Mutations in a minibinder against a Dyella protein

The target is a halobacterial output domain-containing protein from Dyella.

Target sequence: MDTPTGPVTLLPSASSAPDAVSPATGGDEAVIRQVGAVIRRHQLTSLADTCLDYLVDNADGATVNVDVHEKHDTVCGGDPETSPRLFSFKLDRASGQLTTDALDLADGDFQPIQ

Starting binder: GEALRRLATFDLKVSYINAHGRPMNDTVRVLVYRKGDRIRADVNAALRSEIEEELREFSRDVLSKYPFRSPEEAAEFVRDFLSNYPDIYSVTEQ

Co-folded model of the target and the binder:
């Protein structure tokens, strides 16, 4: 008998057990606000905040990965069938250090950003 | 900005020969998400820079645009891409 992973869909989460204390949505919102503030402070894109979408990977307890995508719809423009990735962020949970590839897209190296 | 809805995560174990001729094992994570009524995917990996760069291009050009029918199809696309990369000699899920 497989582990009861919930009744909904076929996918087992690789990290289903890290912590039930805080909602994953709550943690994602805090990281998204932090990353959004950094994007605006450094003017990493001319797209409006409402035209950015975030894909948060919280499964690694040591590092949070955030991929920032263009939102394509009738308001934001672009091809509605696509949502290209602009750049990504990594947050080291222990140190609070944030790194991004937005400063060196040619080489793809992640560099510190505040 | 809005959080994208996560549907699935797959870990692919990748065995490859690095630039120094040494065998390495790393993980490529496939993140499957919902955009409207469509399924899309992205990848997260810590591979050597050349492989990681090409994988990011594949994600941008293919995974973010392809109309996947299931999360498993997205994982298959990534596995197929990695399996055809010249320095990678093994790709296994989990």
């Amino acid at each position: 008998m497989d582990t009861p992973t919930g009744p909904v869909t076929l996918l087992p989460s690789a990290s289903s057990a890290p912590d039930a204390v805080s909602p994953a949505t709550g943690g994602d919102e805090a990281v998204i606000r932090q990353v959004g503030a950094v994007i605006r402070r450094h003017q990493l894109t001319s797209l409006a905040d409402t035209c950015l979408d975030y894909l948060v990977d919280n499964a690694d307890g040591a590092t949070v990965n955030v991929d920032v995508h263009e939102k394509h719809d009738t308001v934001c423009g672009g091809d509605p069938e696509t949502s290209p990735r602009l750049f990504s962020f990594k947050l080291d949970r222990a140190s609070g250090q944030l790194t991004t590839d937005a400063l060196d897209l040619a080489d793809g190296d992640f560099q510190p950003i505040q | 900005g809005e959080a994208l809805r996560r549907l699935a995560t797959f870990d692919l174990k990748v065995s490859y020969i690095n630039a120094h001729g040494r065998p390495m094992n790393d993980t490529v994570r496939v993140l499957v998400y919902r955009k409207g009524d469509r399924i899309r995917a992205d990848v997260n990996a810590a591979l050597r820079s050349e492989i990681e760069e090409e994988l990011r291009e594949f994600s941008r050009d293919v995974l973010s645009k392809y109309p996947f029918r299931s999360p498993e199809e997205a994982a298959e696309f990534v596995r197929d891409f990695l399996s055809n990369y010249p320095d990678i000699y093994s790709v296994t899920e989990q």

All structures and effects described here are computational predictions, judged at the binding interface rather than measured.

The first mutant puts serine in place of the binder's strand residue Lys35, arginine in place of strand residue Asn44, and lysine in place of loop residue Arg48. Lys35 contacts target His72 and Ser83, Asn44 hydrogen-bonds to target Asn65, and Arg48 has no lasting partner. In this mutant, the predicted interaction is strengthened, and it becomes the incumbent, the design on which further mutations are made. The binder shifts: Arg44 forms salt bridges with target Asp57 and Asp67, Lys48 pairs with target Asp109, and Ser35 grazes target Asp53. Charge pairing probably helps, though no mutation can be credited alone.

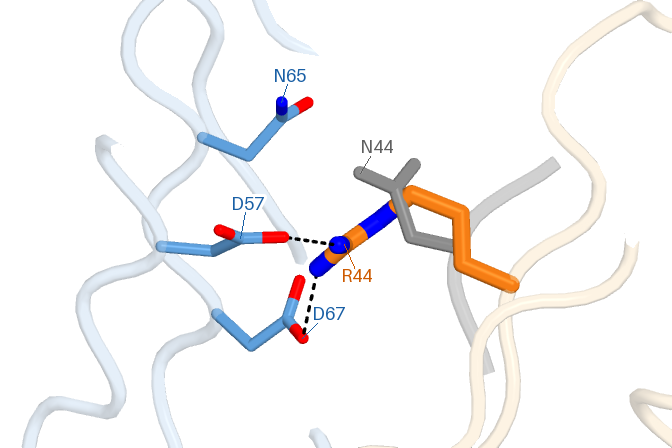
Arginine (orange) in place of Asn44 (gray), with target Asp57, Asn65 and Asp67 (blue). Here and below, any dashes link polar atoms that lie close in one sampled model; the text goes by what most predictions agree on, which may be fewer bonds.

Alanine goes in place of Arg29, a binder strand residue salt-bridged to target Asp57. There is reason to expect that this makes binding far weaker. No reliable bound arrangement emerges, plausibly because a methyl group offers neither arginine's charge nor its reach.

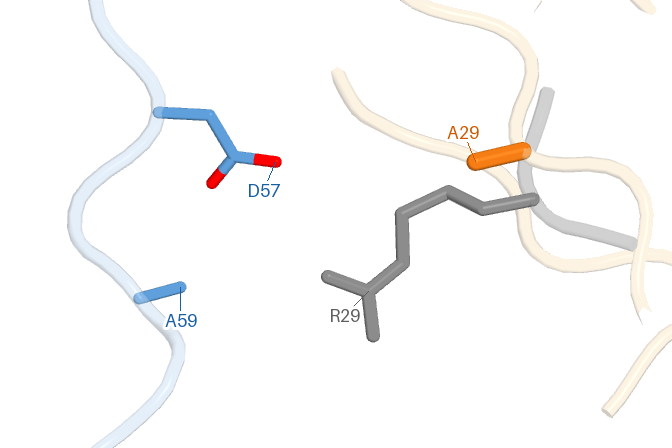
Alanine in place of Arg29, with target Asp57 and Ala59.

In the binder's first helix, aspartate replaces Ser64, which brushes target Glu81 and Thr82. Following this mutation, the modelled complex is more stable, and the mutant becomes the incumbent. Asp64 lightly touches the target loop from Glu81 through Arg85. Attraction to that arginine may contribute, although no salt bridge appears.

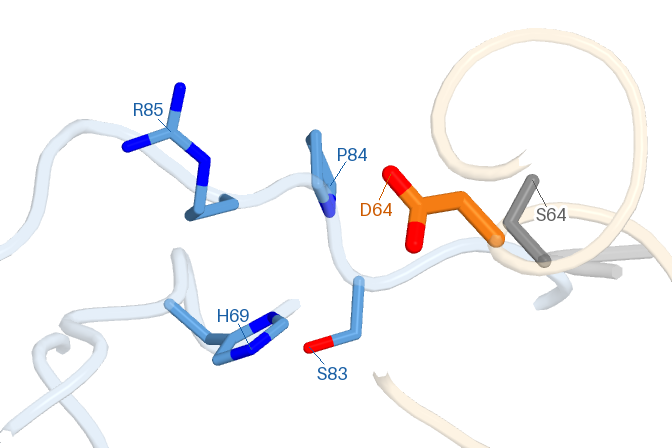
Aspartate in place of Ser64, with target Ser83, Pro84 and Arg85.

Valine takes the place of the binder's Arg38, a strand residue that lies against target Glu81 and hydrogen-bonds to its backbone. In this mutant, the predicted interaction is greatly weakened. The binder cannot be placed with confidence, perhaps because valine is short and has no side-chain hydrogen-bond donor.

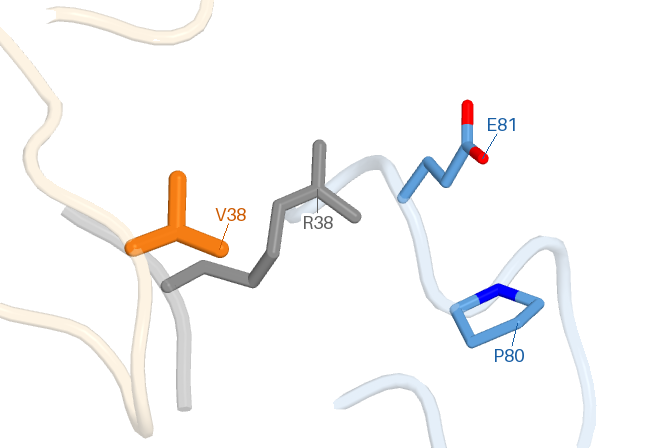
Valine in place of Arg38, with target Pro80 and Glu81.

The next mutant has aspartate in place of Glu2, alanine in place of Leu4 and tyrosine in place of Leu31. In the binder's N-terminal loop, Glu2 and Leu4 make backbone hydrogen bonds to target Tyr54; Leu4 also covers target Asp53 through Leu55, while strand residue Leu31 meets target Leu55 and Asp57. There is reason to expect that these mutations make binding far weaker. No dependable complex results. Lost packing or crowding by tyrosine could be responsible, but the effects cannot be separated.

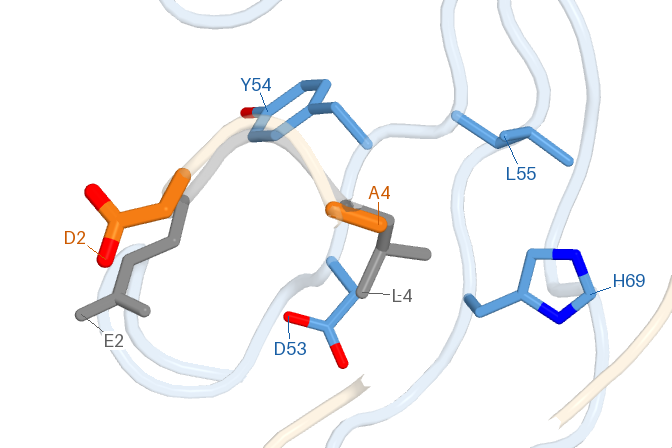
Aspartate and alanine in place of Glu2 and Leu4, with target Asp53, Tyr54, Leu55 and His69.

Glutamate replaces the binder's Ser35, which only skims target Ser83. Following this mutation, the computed complex is much less stable. Glu35 gains a hydrogen bond to that serine, but binder Arg40 loses its packing against target Thr82 and Ser83. That loss, and an added negative charge near target Asp53, may outweigh the new bond.

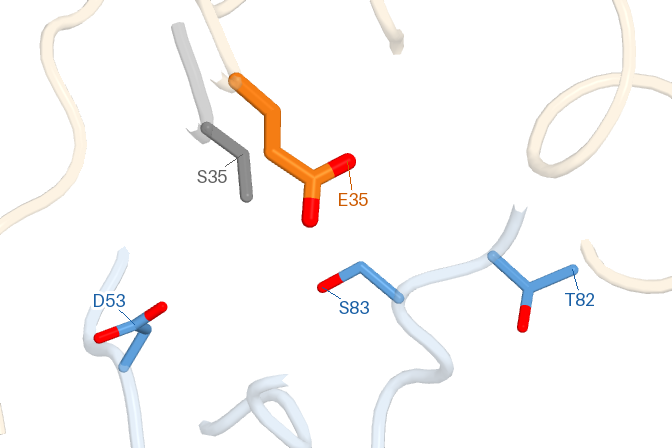
Glutamate in place of Ser35, with target Asp53, Thr82 and Ser83.

Tryptophan goes in place of Arg38, the binder residue resting on target Glu81. In this mutant, the predicted interaction is weakened. Trp38 still lies against that glutamate but hydrogen-bonds to the backbone of target Pro80 instead. Its size and donor group may explain why it fares better than valine, while arginine's charge seems better suited to an acidic neighbor.

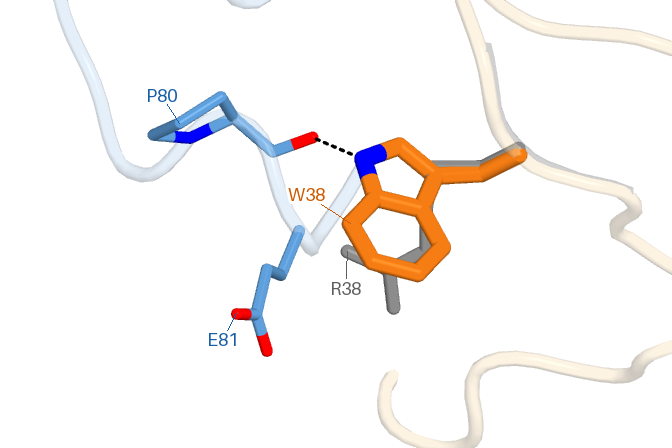
Tryptophan in place of Arg38, with target Pro80 and Glu81 and the old binder overlaid on the new pose.

Leucine in place of Glu2 and tyrosine in place of Leu4 come together with proline in place of Asp42. The binder's Glu2 and Leu4 pair with the backbone of target Tyr54; its strand residue Asp42 touches target Leu55, hydrogen-bonds to target His69 and sits near target Asp67. There is reason to expect that the combination makes binding far weaker. The binder finds no convincing position. Proline, lacking a backbone amide hydrogen, may disturb the strand, but either loop mutation could also matter.

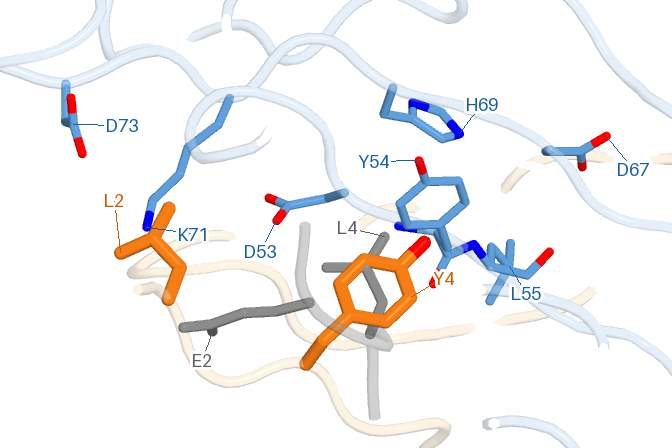
Tyrosine and leucine in place of Leu4 and Glu2, overlaid on the earlier pose, with target Asp53, Tyr54, Leu55 and His69.

Another mutant puts proline in place of Glu2, arginine in place of Ser35 and alanine in place of Arg44. Glu2 makes backbone bonds to target Leu52 and Tyr54, Ser35 grazes target Ser83, and Arg44 pairs with target Asp57 while leaning on target Asn65. Following these mutations, the modelled complex is much less stable. Its geometry is uncertain; disrupted backbone pairing and the missing salt bridge are both plausible causes.

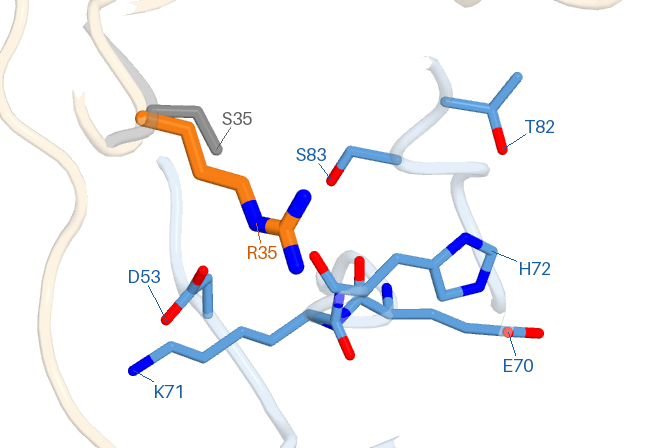
Arginine in place of Ser35, overlaid on the earlier pose, with target Asp53, His72 and Ser83.

Phenylalanine replaces Arg40, a binder strand residue that hydrogen-bonds to the backbone of target Glu81 and rests on target Thr82 and Ser83. In this mutant, the predicted interaction is greatly strengthened, giving a new incumbent. The ring lies against the same stretch, binder Tyr33 gains a hydrogen bond to target Ser83, and binder Leu4 reaches target His69. A flat aromatic face probably fits this loop better and lets neighboring side chains settle.

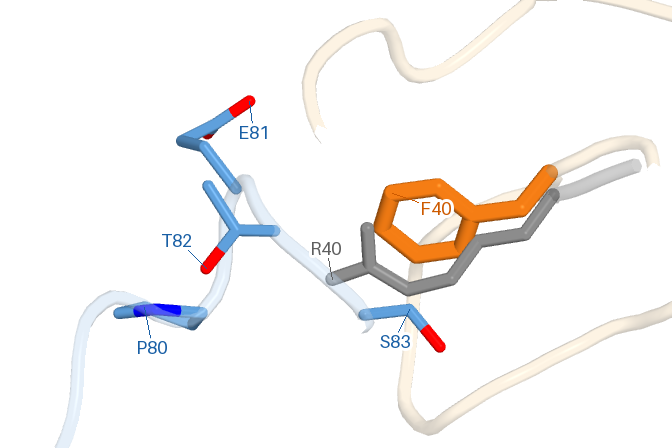
Phenylalanine in place of Arg40, with target Pro80 through Ser83 and the old binder overlaid on the new pose.

Arginine takes the place of the binder's Glu2, whose backbone bonds to target Leu52 and Tyr54. There is reason to expect that this makes binding neither appreciably stronger nor weaker, so the incumbent stays. Arg2 keeps the bond to target Tyr54 and forms a salt bridge with target Asp53, but also approaches target Lys71. Attraction and repulsion may cancel.

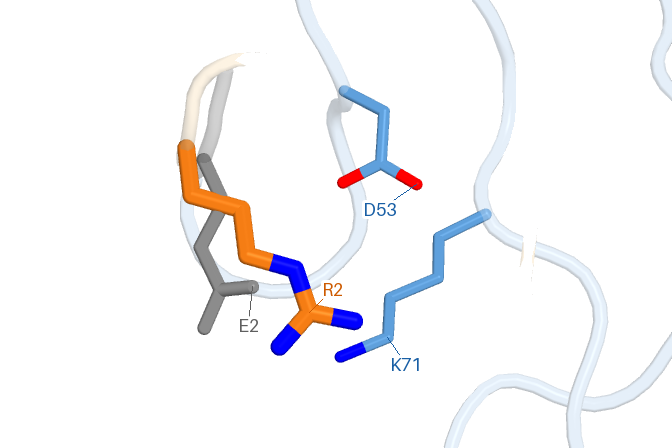
Arginine in place of Glu2, with target Asp53 and Lys71.

On the binder's strands, tyrosine goes in place of Ala8, glutamine in place of Arg29 and isoleucine in place of Leu31. Ala8 brushes target Ala14, while Arg29 and Leu31 both engage target Asp57. Following these mutations, the computed complex is much less stable. No trustworthy arrangement is found. Removing the Arg29 salt bridge is a likely contributor, given the alanine result there.

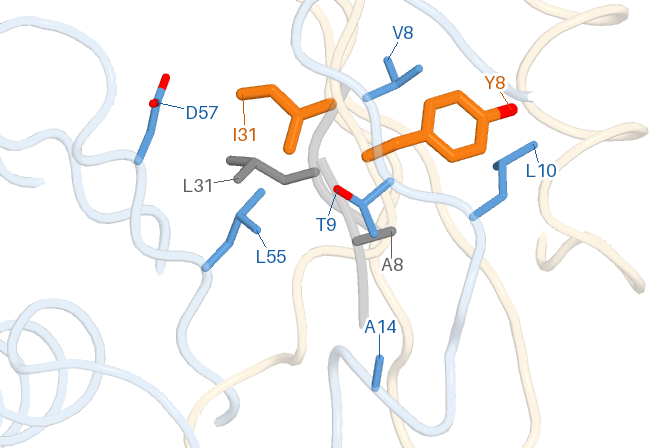
Isoleucine and tyrosine in place of Leu31 and Ala8, with target Leu10, Ala14, Leu55 and Asp57.

Isoleucine replaces Pro67, a binder loop residue lying against target Glu81. In this mutant, the predicted interaction is weakened. Ile67 keeps that contact while the binder shifts. The contacts do not explain the decline, though proline's rigidity may help shape the loop.

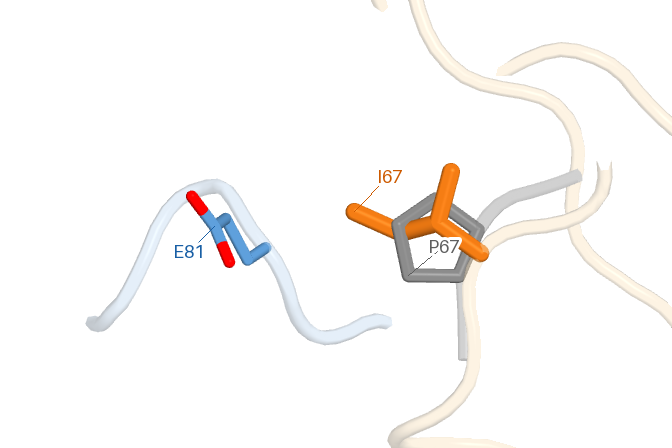
Isoleucine in place of Pro67, with target Glu81.

Phenylalanine goes in place of the binder's Leu4, which nestles among target Asp53, Tyr54, Leu55 and His69. There is reason to expect that this makes binding weaker. Phe4 retains the same partners and backbone bond, but the binder moves, suggesting that the larger ring fits only at some cost.

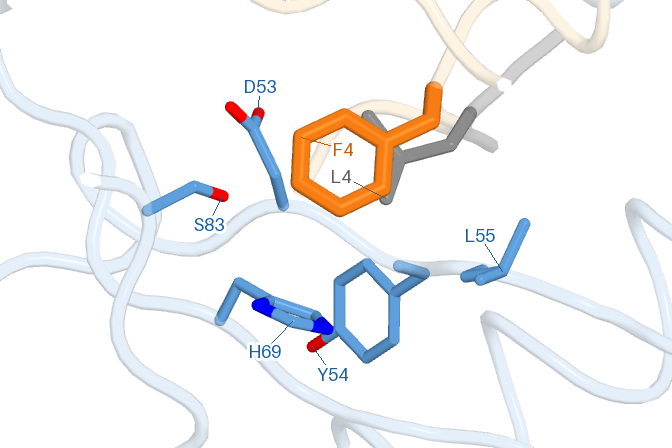
Phenylalanine in place of Leu4, with target Asp53, Tyr54, Leu55 and His69.

Isoleucine takes the place of the binder's Arg29, a salt-bridge partner of target Asp57. Following this mutation, the modelled complex is less stable. Ile29 makes no persistent target contact, which again suggests a need for length and positive charge.

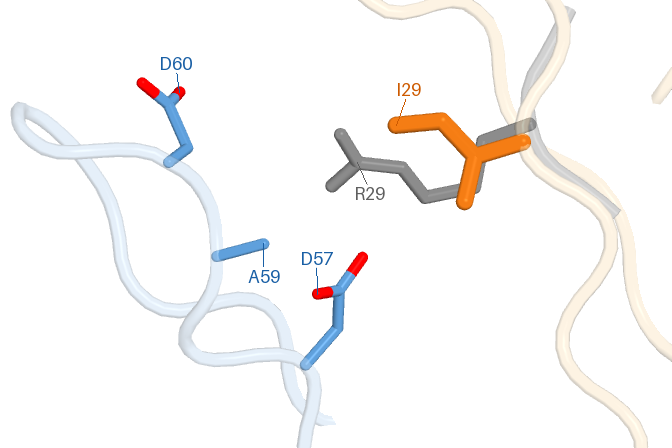
Isoleucine in place of Arg29, with target Asp57, Ala59 and Asp60.

Alanine replaces the binder's Asp42, which in the incumbent remains near target Asp67 but no longer bonds to target His69. In this mutant, the predicted interaction is strengthened, and the mutation is kept. Ala42 lightly touches target Leu55 and Asp67. Relief of repulsion between carboxylates probably outweighs the loss of a salt bridge from binder Arg44 to target Asp67.

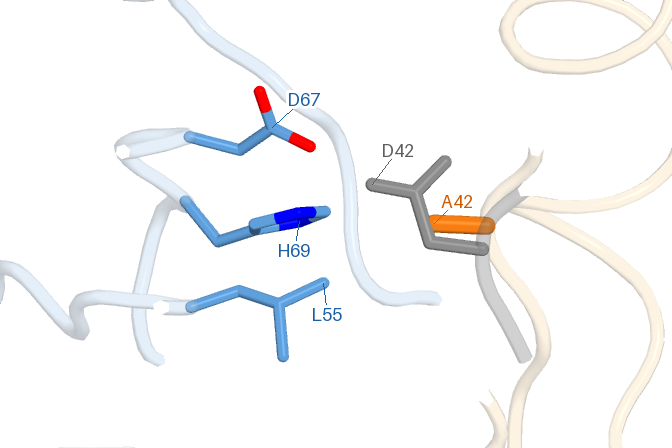
Alanine in place of Asp42, with target Leu55, Asp67 and His69.

This mutant is the best design overall, carrying Ser35, Phe40, Ala42, Arg44, Lys48 and Asp64. Its interface is confidently modelled, and its predicted binding is far better than that of the starting design.

Final binder: GEALRRLATFDLKVSYINAHGRPMNDTVRVLVYRSGDRIFAAVRAALKSEIEEELREFSRDVLDKYPFRSPEEAAEFVRDFLSNYPDIYSVTEQ

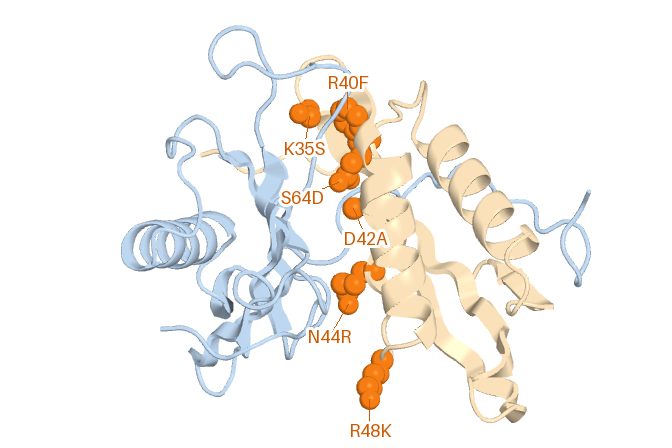
The final complex, with the target pale blue, the binder pale orange and the mutated side chains as orange spheres.

The predictions favor a binder whose N-terminal loop pairs with the backbone of target Tyr54, with leucine rather than phenylalanine at binder position 4. They favor arginines at binder positions 29 and 38, facing target Asp57 and Glu81, and probably at 44, although that position is never changed alone. Along the target loop from Glu81 to Arg85, they prefer a binder with an aromatic ring at 40, aspartate at 64 and proline at 67. They disfavor uncharged replacements for the binder's Arg29 and Arg38, and acidic side chains at its positions 35 and 42, where the target already has carboxylates nearby.